Student: The target is a thioredoxin domain-containing protein from Aquificaceae: MWEGFEELTDKDIYDRAISGDKPAVVIFIKPEDPENERWFSLFSRLQRLYGDKVNFFYMDTSKTTSYQDLGIFVFPTVLYFRDTMELDRHDYFPSEEEVERSIRRLLRL

The starting binder is a nanobody: QVQLVESGGGVVQPGRSLRLSCAASGSTSSIDSMGWYRQAPGKQRELVASIYLPRDITNYADSVKGRFTISRDNSKNTMYLQMNSLKPEDTAVYYCYALTVSVLPSGLRRFGSYWGQGTQVTVSS

This is the structural model for those sequences.
Amino acid sequence: MWEGFEELTDKDIYDRAISGDKPAVVIFIKPEDPENERWFSLFSRLQRLYGDKVNFFYMDTSKTTSYQDLGIFVFPTVLYFRDTMELDRHDYFPSEEEVERSIRRLLRL
Amino acid sequence: QVQLVESGGGVVQPGRSLRLSCAASGSTSSIDSMGWYRQAPGKQRELVASIYLPRDITNYADSVKGRFTISRDNSKNTMYLQMNSLKPEDTAVYYCYALTVSVLPSGLRRFGSYWGQGTQVTVSS
């Protein structure tokens, strides 16, 4: 389902997303959640617009545990990282305007 | 600002037990999560067990559930991994790790990741 997004595992989320060389959007999911389709549809549009400046990832929380280190207990949840800092999160289905605002914050726009 | 030192590794026969220790020093009050990873020769490093300290939630890899127990001693800033019923596939270098969280004056959360040097565990007959 998450075509065009890179999957993160427990061993690489810190180096690839939290302290990565580009700002990151990370979506934490459960694999059989019916909500995944509309979250993917929304974020795919943003990935097409911003994918050259922002890395887009997902984490399958049925295969990982490191999402708990980030205080995530509701799914799906999206986190926004830049330079080891969490700049924003949505633990509800955000509007496109909300996502774009958070991405612009990552890019200092 | 956090240093982690592992100990307790060694060579044992299958079915035996070992207890690993990880001593944390430095800015330990900022540690939000601690745990153990392992890496066997030619394999990728994998998570073995972890503790998320704010909620005291523990996690284990499926391959070690029921055999390994993670715990800690708050008075000594030391974390332990009790490894029972060891199998040859448990052979690896075991690394302690810690994730720190600092809250900046702006309210933003800043993360840090720290690793120990590793301790060898070898299980062979």
């Amino acid at each position: 389902m998450w075509e065009g997004f890179e999957e993160l595992t427990d061993k690489d989320i810190y180096d690839r997303a939290i302290s990565g060389d580009k700002p990151a959007v990370v979506i934490f999911i459960k694999p059989e959640d019916p909500e995944n389709e509309r979250w993917f549809s929304l974020f795919s549009r943003l990935q097409r617009l911003y994918g050259d400046k922002v890395n887009f990832f997902y984490m399958d929380t049925s295969k990982t545990t490191s999402y708990q280190d980030l205080g995530i207990f509701v799914f799906p949840t999206v986190l926004y990282f830049r330079d080891t800092m969490e700049l924003d999160r949505h633990d509800y289905f955000p509007s496109e305007e909300e996502v774009e605002r958070s991405i612009r914050r990552l890019l200092r726009l | 600002q956090v240093q982690l030192v592992e100990s307790g590794g060694g060579v044992v026969q299958p079915g035996r037990s070992l207890r690993l220790s990880c001593a944390a020093s430095g800015s330990t009050s900022s540690i939000d999560s601690m745990g153990w990873y392992r890496q066997a020769p030619g394999k990728q490093r994998e998570l073995v067990a972890s503790i998320y300290l704010p909620r005291d939630i523990t996690n284990y890899a499926d391959s070690v559930k029921g055999r390994f127990t993670i715990s800690r001693d708050n008075s000594k800033n030391t974390m332990y991994l009790q490894m029972n019923s060891l199998k040859p596939e448990d052979t690896a270098v075991y690394y302690c790790y810690a994730l720190t969280v600092s809250v900046l004056p702006s309210g933003l959360r800043r993360f840090g990741s720290y690793w120990g040097q590793g301790t060898q565990v070898t299980v062979s007959s």

Where do they meet?

Tutor: Numbering runs sequentially along each chain, not by an antibody scheme. The binder's CDR3 lies along target residues 83 to 87 and reaches Y14, I18 and L70. CDR1 and CDR2 cover the target's T65, Q68, D69 and F73, while the framework meets its D10 and K11. Every structure and outcome here is a model's prediction, with nothing measured in a lab.

Student: What does the first trial, R110I in CDR3, do?

Tutor: Predicted affinity falls sharply. Arginine hydrogen-bonds to target T84 and the D83 backbone and rests against M85. Isoleucine's side chain cannot form such bonds, which may be why this variant has no reliable placement.

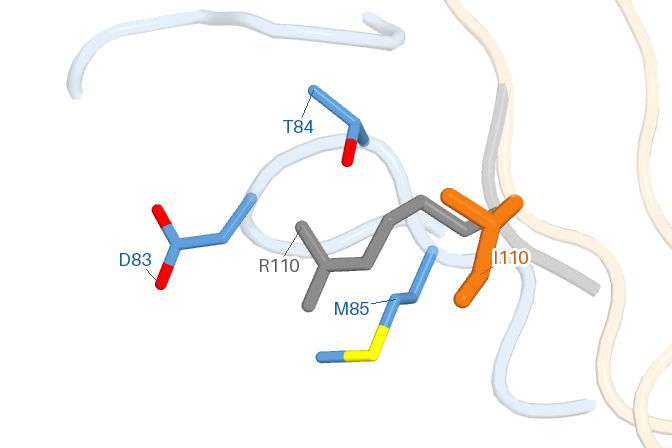
R110I near target D83, T84 and M85, with the old side chain gray, the new one orange and target residues blue. In every panel, a dashed line is a polar contact in that particular model; some don't hold up in repeat predictions, and the text doesn't count them.

Student: And G112A, in the same loop?

Tutor: The modelled interaction gets much weaker. Glycine only grazes target Y14, yet alanine leaves the binding geometry uncertain. Perhaps the loop needs glycine's small size or backbone freedom.

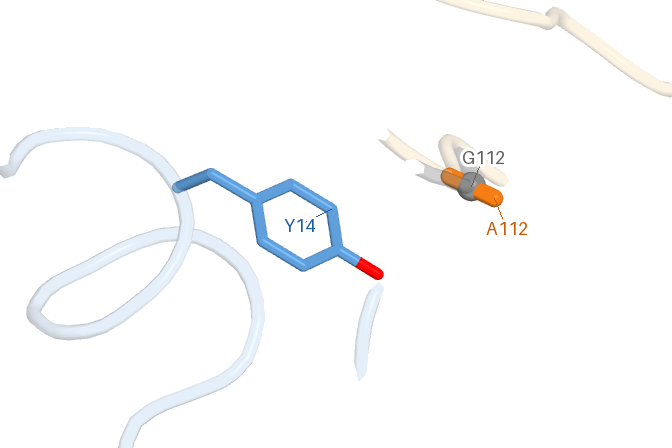
G112A beside target Y14.

Student: What about N59Y in CDR2 with L104I in CDR3?

Tutor: Predicted affinity drops steeply. N59 hydrogen-bonds to target Q68 and touches T65, while L104 meets target M85. The variant cannot be placed confidently, and either substitution could be responsible.

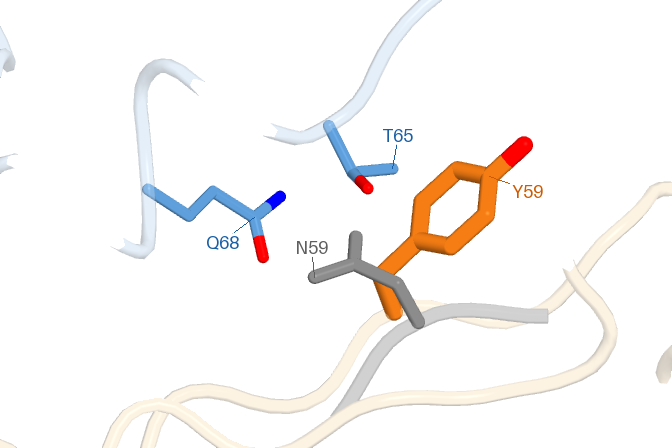
N59Y near target T65 and Q68.

Student: How does L108F in CDR3 fare?

Tutor: Predicted affinity rises, making this the best design so far. Phenylalanine keeps leucine's contact with target L87 and also reaches R105, so the larger ring may add useful packing here.

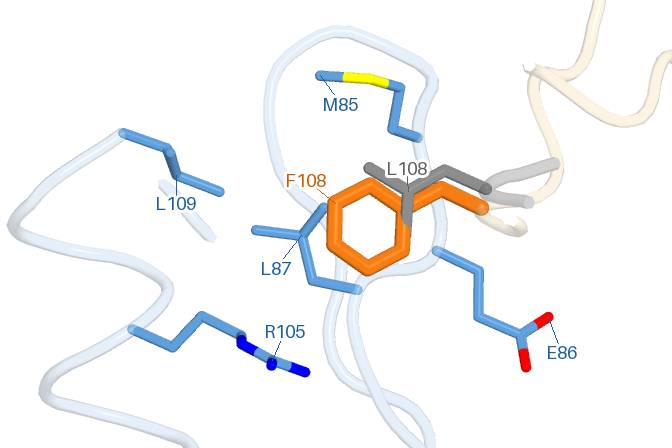
L108F near target M85, L87 and R105.

Student: Building on that, what of R109Y with F111H in CDR3?

Tutor: They greatly weaken the modelled interaction. R109 forms a salt bridge with target E86, and F111 nestles against the target's hydrophobic I18, L70 and F81. No dependable pose remains, plausibly because tyrosine lacks the charge, histidine is too polar, or both.

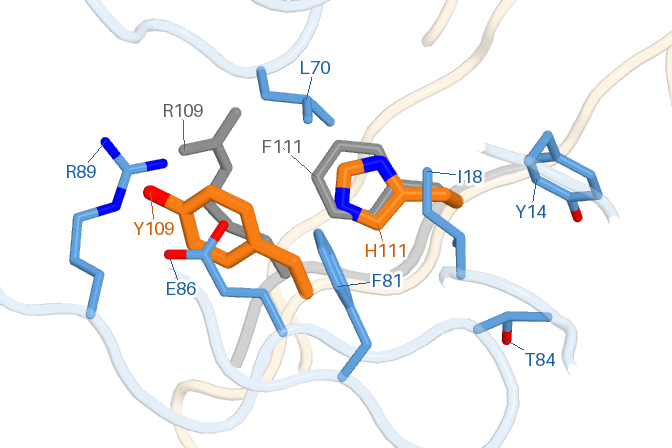
R109Y and F111H overlaid on the earlier pose, near target I18, L70, F81 and E86.

Student: What happens with F108P?

Tutor: There is a large fall in predicted affinity. Proline still touches target L87 but loses R105, and binder L99 loses target Y14. That distant change suggests proline's constrained backbone distorts CDR3.

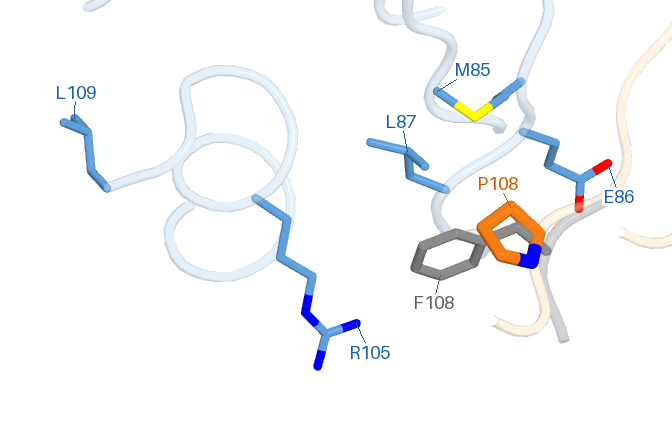
F108P near target M85, L87 and R105.

Student: And F111W?

Tutor: The modelled interaction gets stronger, and W111 is carried forward. Tryptophan keeps the backbone hydrogen bonds to target Y14 and T84 and the packing against I18 and L70, trading F81 for D69. It also hydrogen-bonds to target E86, which binder R109 now rests against. A ring bearing a hydrogen-bond donor seems to suit this hydrophobic patch with its acidic edge.

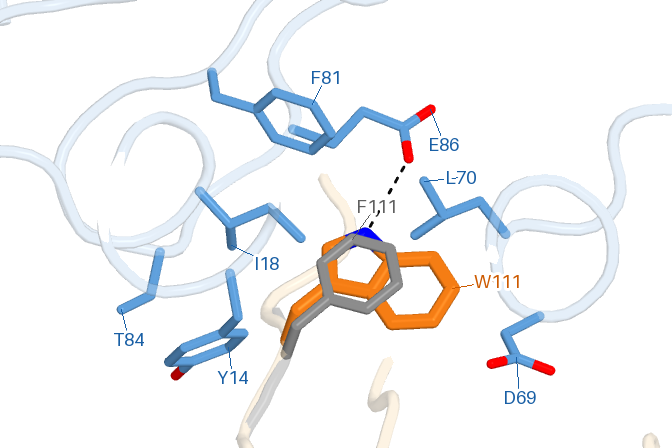
F111W among target Y14, I18, D69, L70, F81, T84 and E86.

Student: What about S33P in CDR1 with F108I?

Tutor: Predicted affinity ends up far lower. P33 still touches target D69, and I108 exchanges target R105 for M85. Binder Y52 loses target Q68 and D69, and W111 loses target I18, so the disturbance spreads, though neither substitution can be singled out.

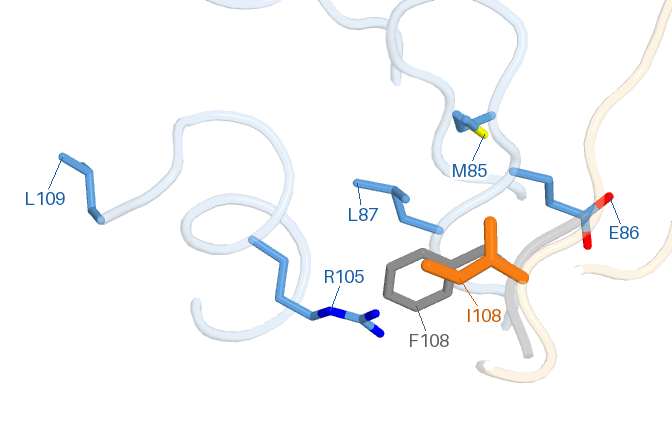
F108I near target M85, L87 and R105.

Student: And R109N with G112M?

Tutor: The modelled interaction weakens markedly, with no trustworthy pose. Asparagine cannot keep the salt bridge to target E86, and methionine adds bulk near target Y14, where even alanine is poorly tolerated. Both may contribute.

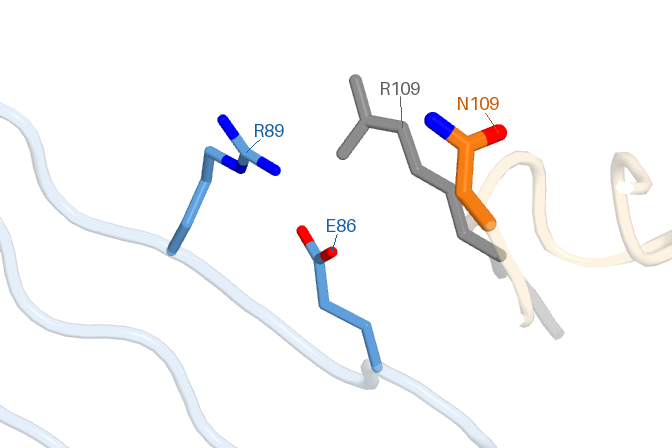
R109N overlaid on the earlier pose, near target E86 and R89.

Student: How about D32G in CDR1 with F108P?

Tutor: Predicted affinity falls a long way. Glycine gives up a marginal contact with target D69, while proline touches target M85 and L87 but misses R105. Proline is already costly alone, so it may suffice to explain this.

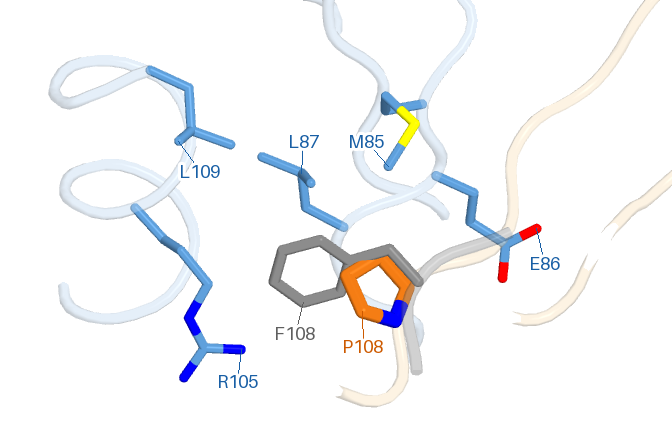
F108P beside target M85, L87 and R105.

Student: What do F108L and S113N do together in CDR3?

Tutor: Predicted affinity rises, and both join W111 in the best design so far. The restored leucine contacts target M85 and L87, giving up R105. N113, like serine, lies against target Y14 and makes a backbone hydrogen bond to it. These contacts don't explain the gain, and neither substitution is tested alone on this design.

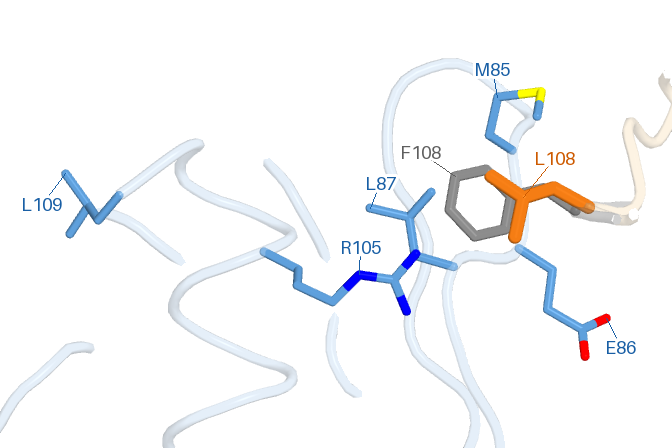
F108L near target M85, L87 and R105.

Student: What about S33R with R109S?

Tutor: The modelled interaction becomes far weaker. S33 hydrogen-bonds to target D69, and R109 pairs with target E86; the variant has no clear placement. Arginine may crowd the first site despite its complementary charge, while serine forfeits the salt bridge.

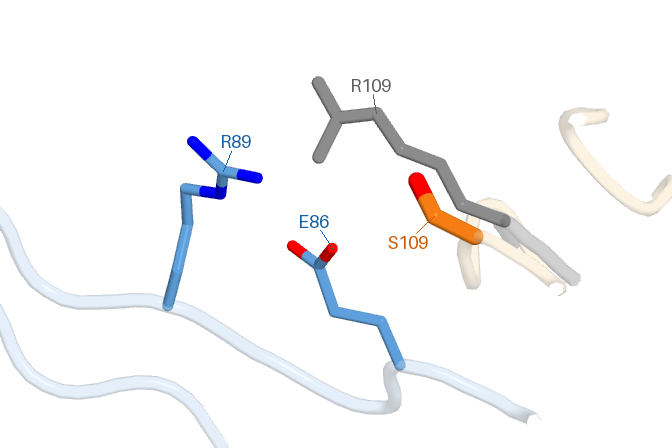
R109S overlaid on the earlier pose, near target E86 and R89.

Student: And Y97L with G112S, both in CDR3?

Tutor: Predicted affinity drops heavily. Their faint contacts, with target D69 and Y14 respectively, fade and the binder shifts. Its Y37 loses target D10 and K11, and its W111 loses target I18. One or both original residues may support the loop's shape.

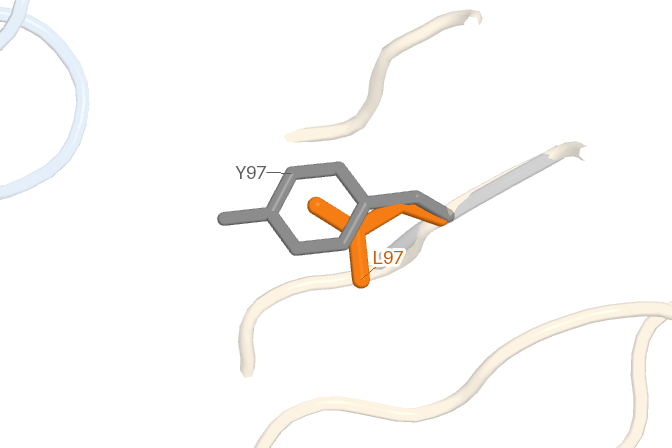
Y97L with the old binder overlaid on the new pose and no target residue near enough to draw.

Student: What comes of R109S with N113D?

Tutor: A much weaker modelled interaction, without a reliable pose. Serine removes the salt bridge to target E86, and aspartate puts negative charge beside target Y14. Both make the binder more negative, which probably suits this acidic site poorly.

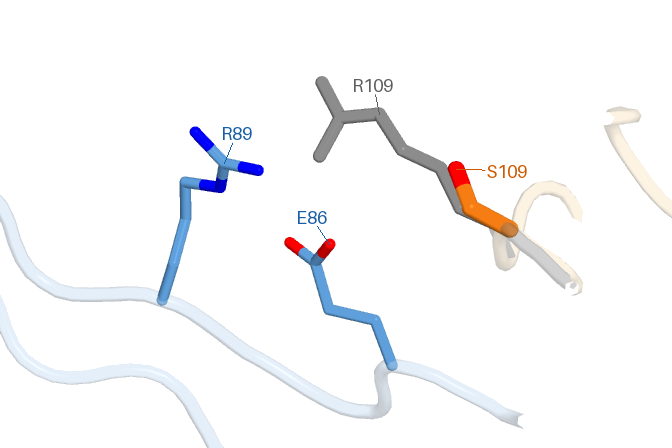
R109S superimposed on the earlier pose, beside target E86 and R89.

Student: How does Y52S in CDR2 do?

Tutor: Predicted affinity falls sharply. Tyrosine spans target Q68, D69 and F73, whereas serine yields no convincing complex. It is probably too small to cover that surface.

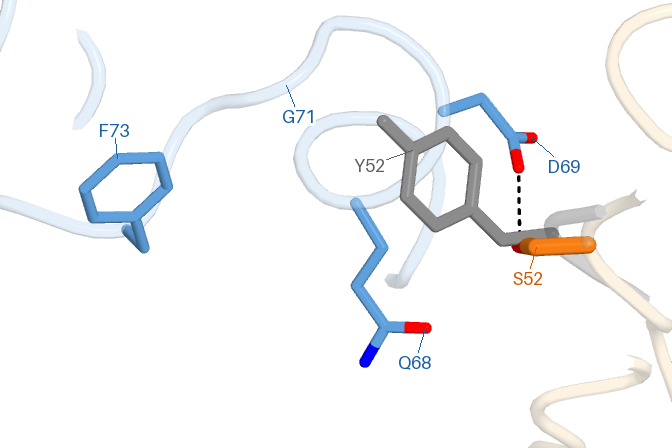
Y52S near target Q68, D69, G71 and F73.

Student: And S33D?

Tutor: It weakens the modelled interaction greatly. Serine hydrogen-bonds to target D69, where aspartate would face a like charge. Repulsion may be why no settled pose emerges.

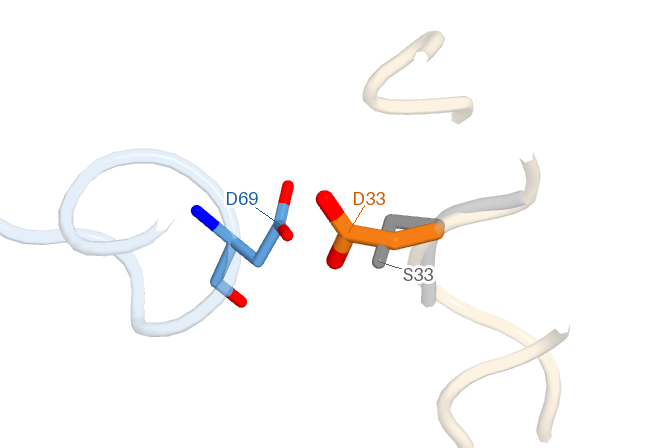
S33D overlaid on the earlier pose, beside target D69.

Student: What about S50W in CDR2 with G112P?

Tutor: Predicted affinity is far lower. S50 only brushes target T65, as G112 does target Y14, and the variant's placement is uncertain. Tryptophan's bulk or proline's rigidity could be the cause.

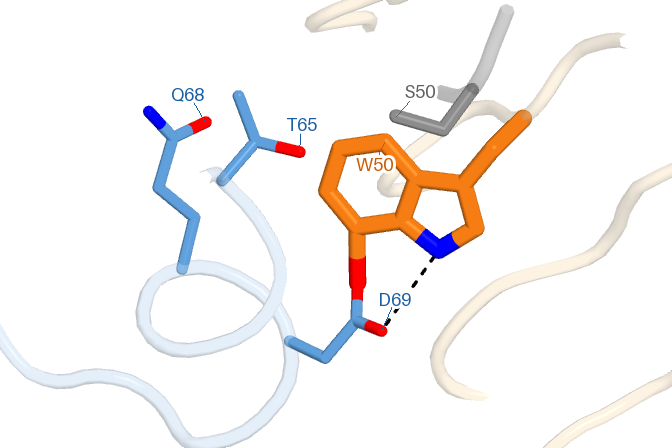
S50W near target T65, Q68 and D69.

Student: Which design is best overall?

Tutor: The one carrying F111W and S113N, with position 108 back to leucine. Its predicted affinity is far above the start's, and its interface is confidently modelled: QVQLVESGGGVVQPGRSLRLSCAASGSTSSIDSMGWYRQAPGKQRELVASIYLPRDITNYADSVKGRFTISRDNSKNTMYLQMNSLKPEDTAVYYCYALTVSVLPSGLRRWGNYWGQGTQVTVSS

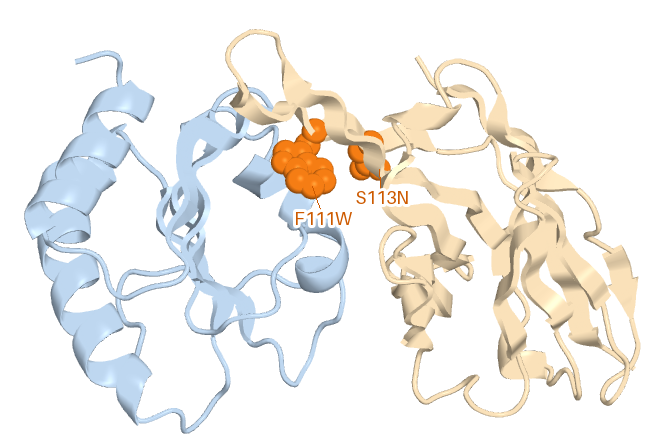
The whole final complex, target pale blue and binder pale orange, with the side chains changed by F111W and S113N as orange spheres.

Student: So what does this target want from a binder?

Tutor: The predictions favor a CDR3 whose backbone pairs with target T84 and E86. Tryptophan at binder position 111 covers target I18 and L70 while hydrogen-bonding to E86. Arginines at binder positions 109 and 110 supply a salt bridge and hydrogen bonds, though 109 is never changed alone. Binder position 108 takes leucine or phenylalanine against target L87, with the best result combining L108 and N113. Around target D69, the predictions favor a small, neutral hydrogen-bonding residue at binder position 33 and an aromatic ring at 52.

They disfavor proline at 108, negative charge at 33, and removing the CDR3 arginines. They also favor keeping G112: although it hardly meets the target, every variant replacing it has much lower predicted affinity.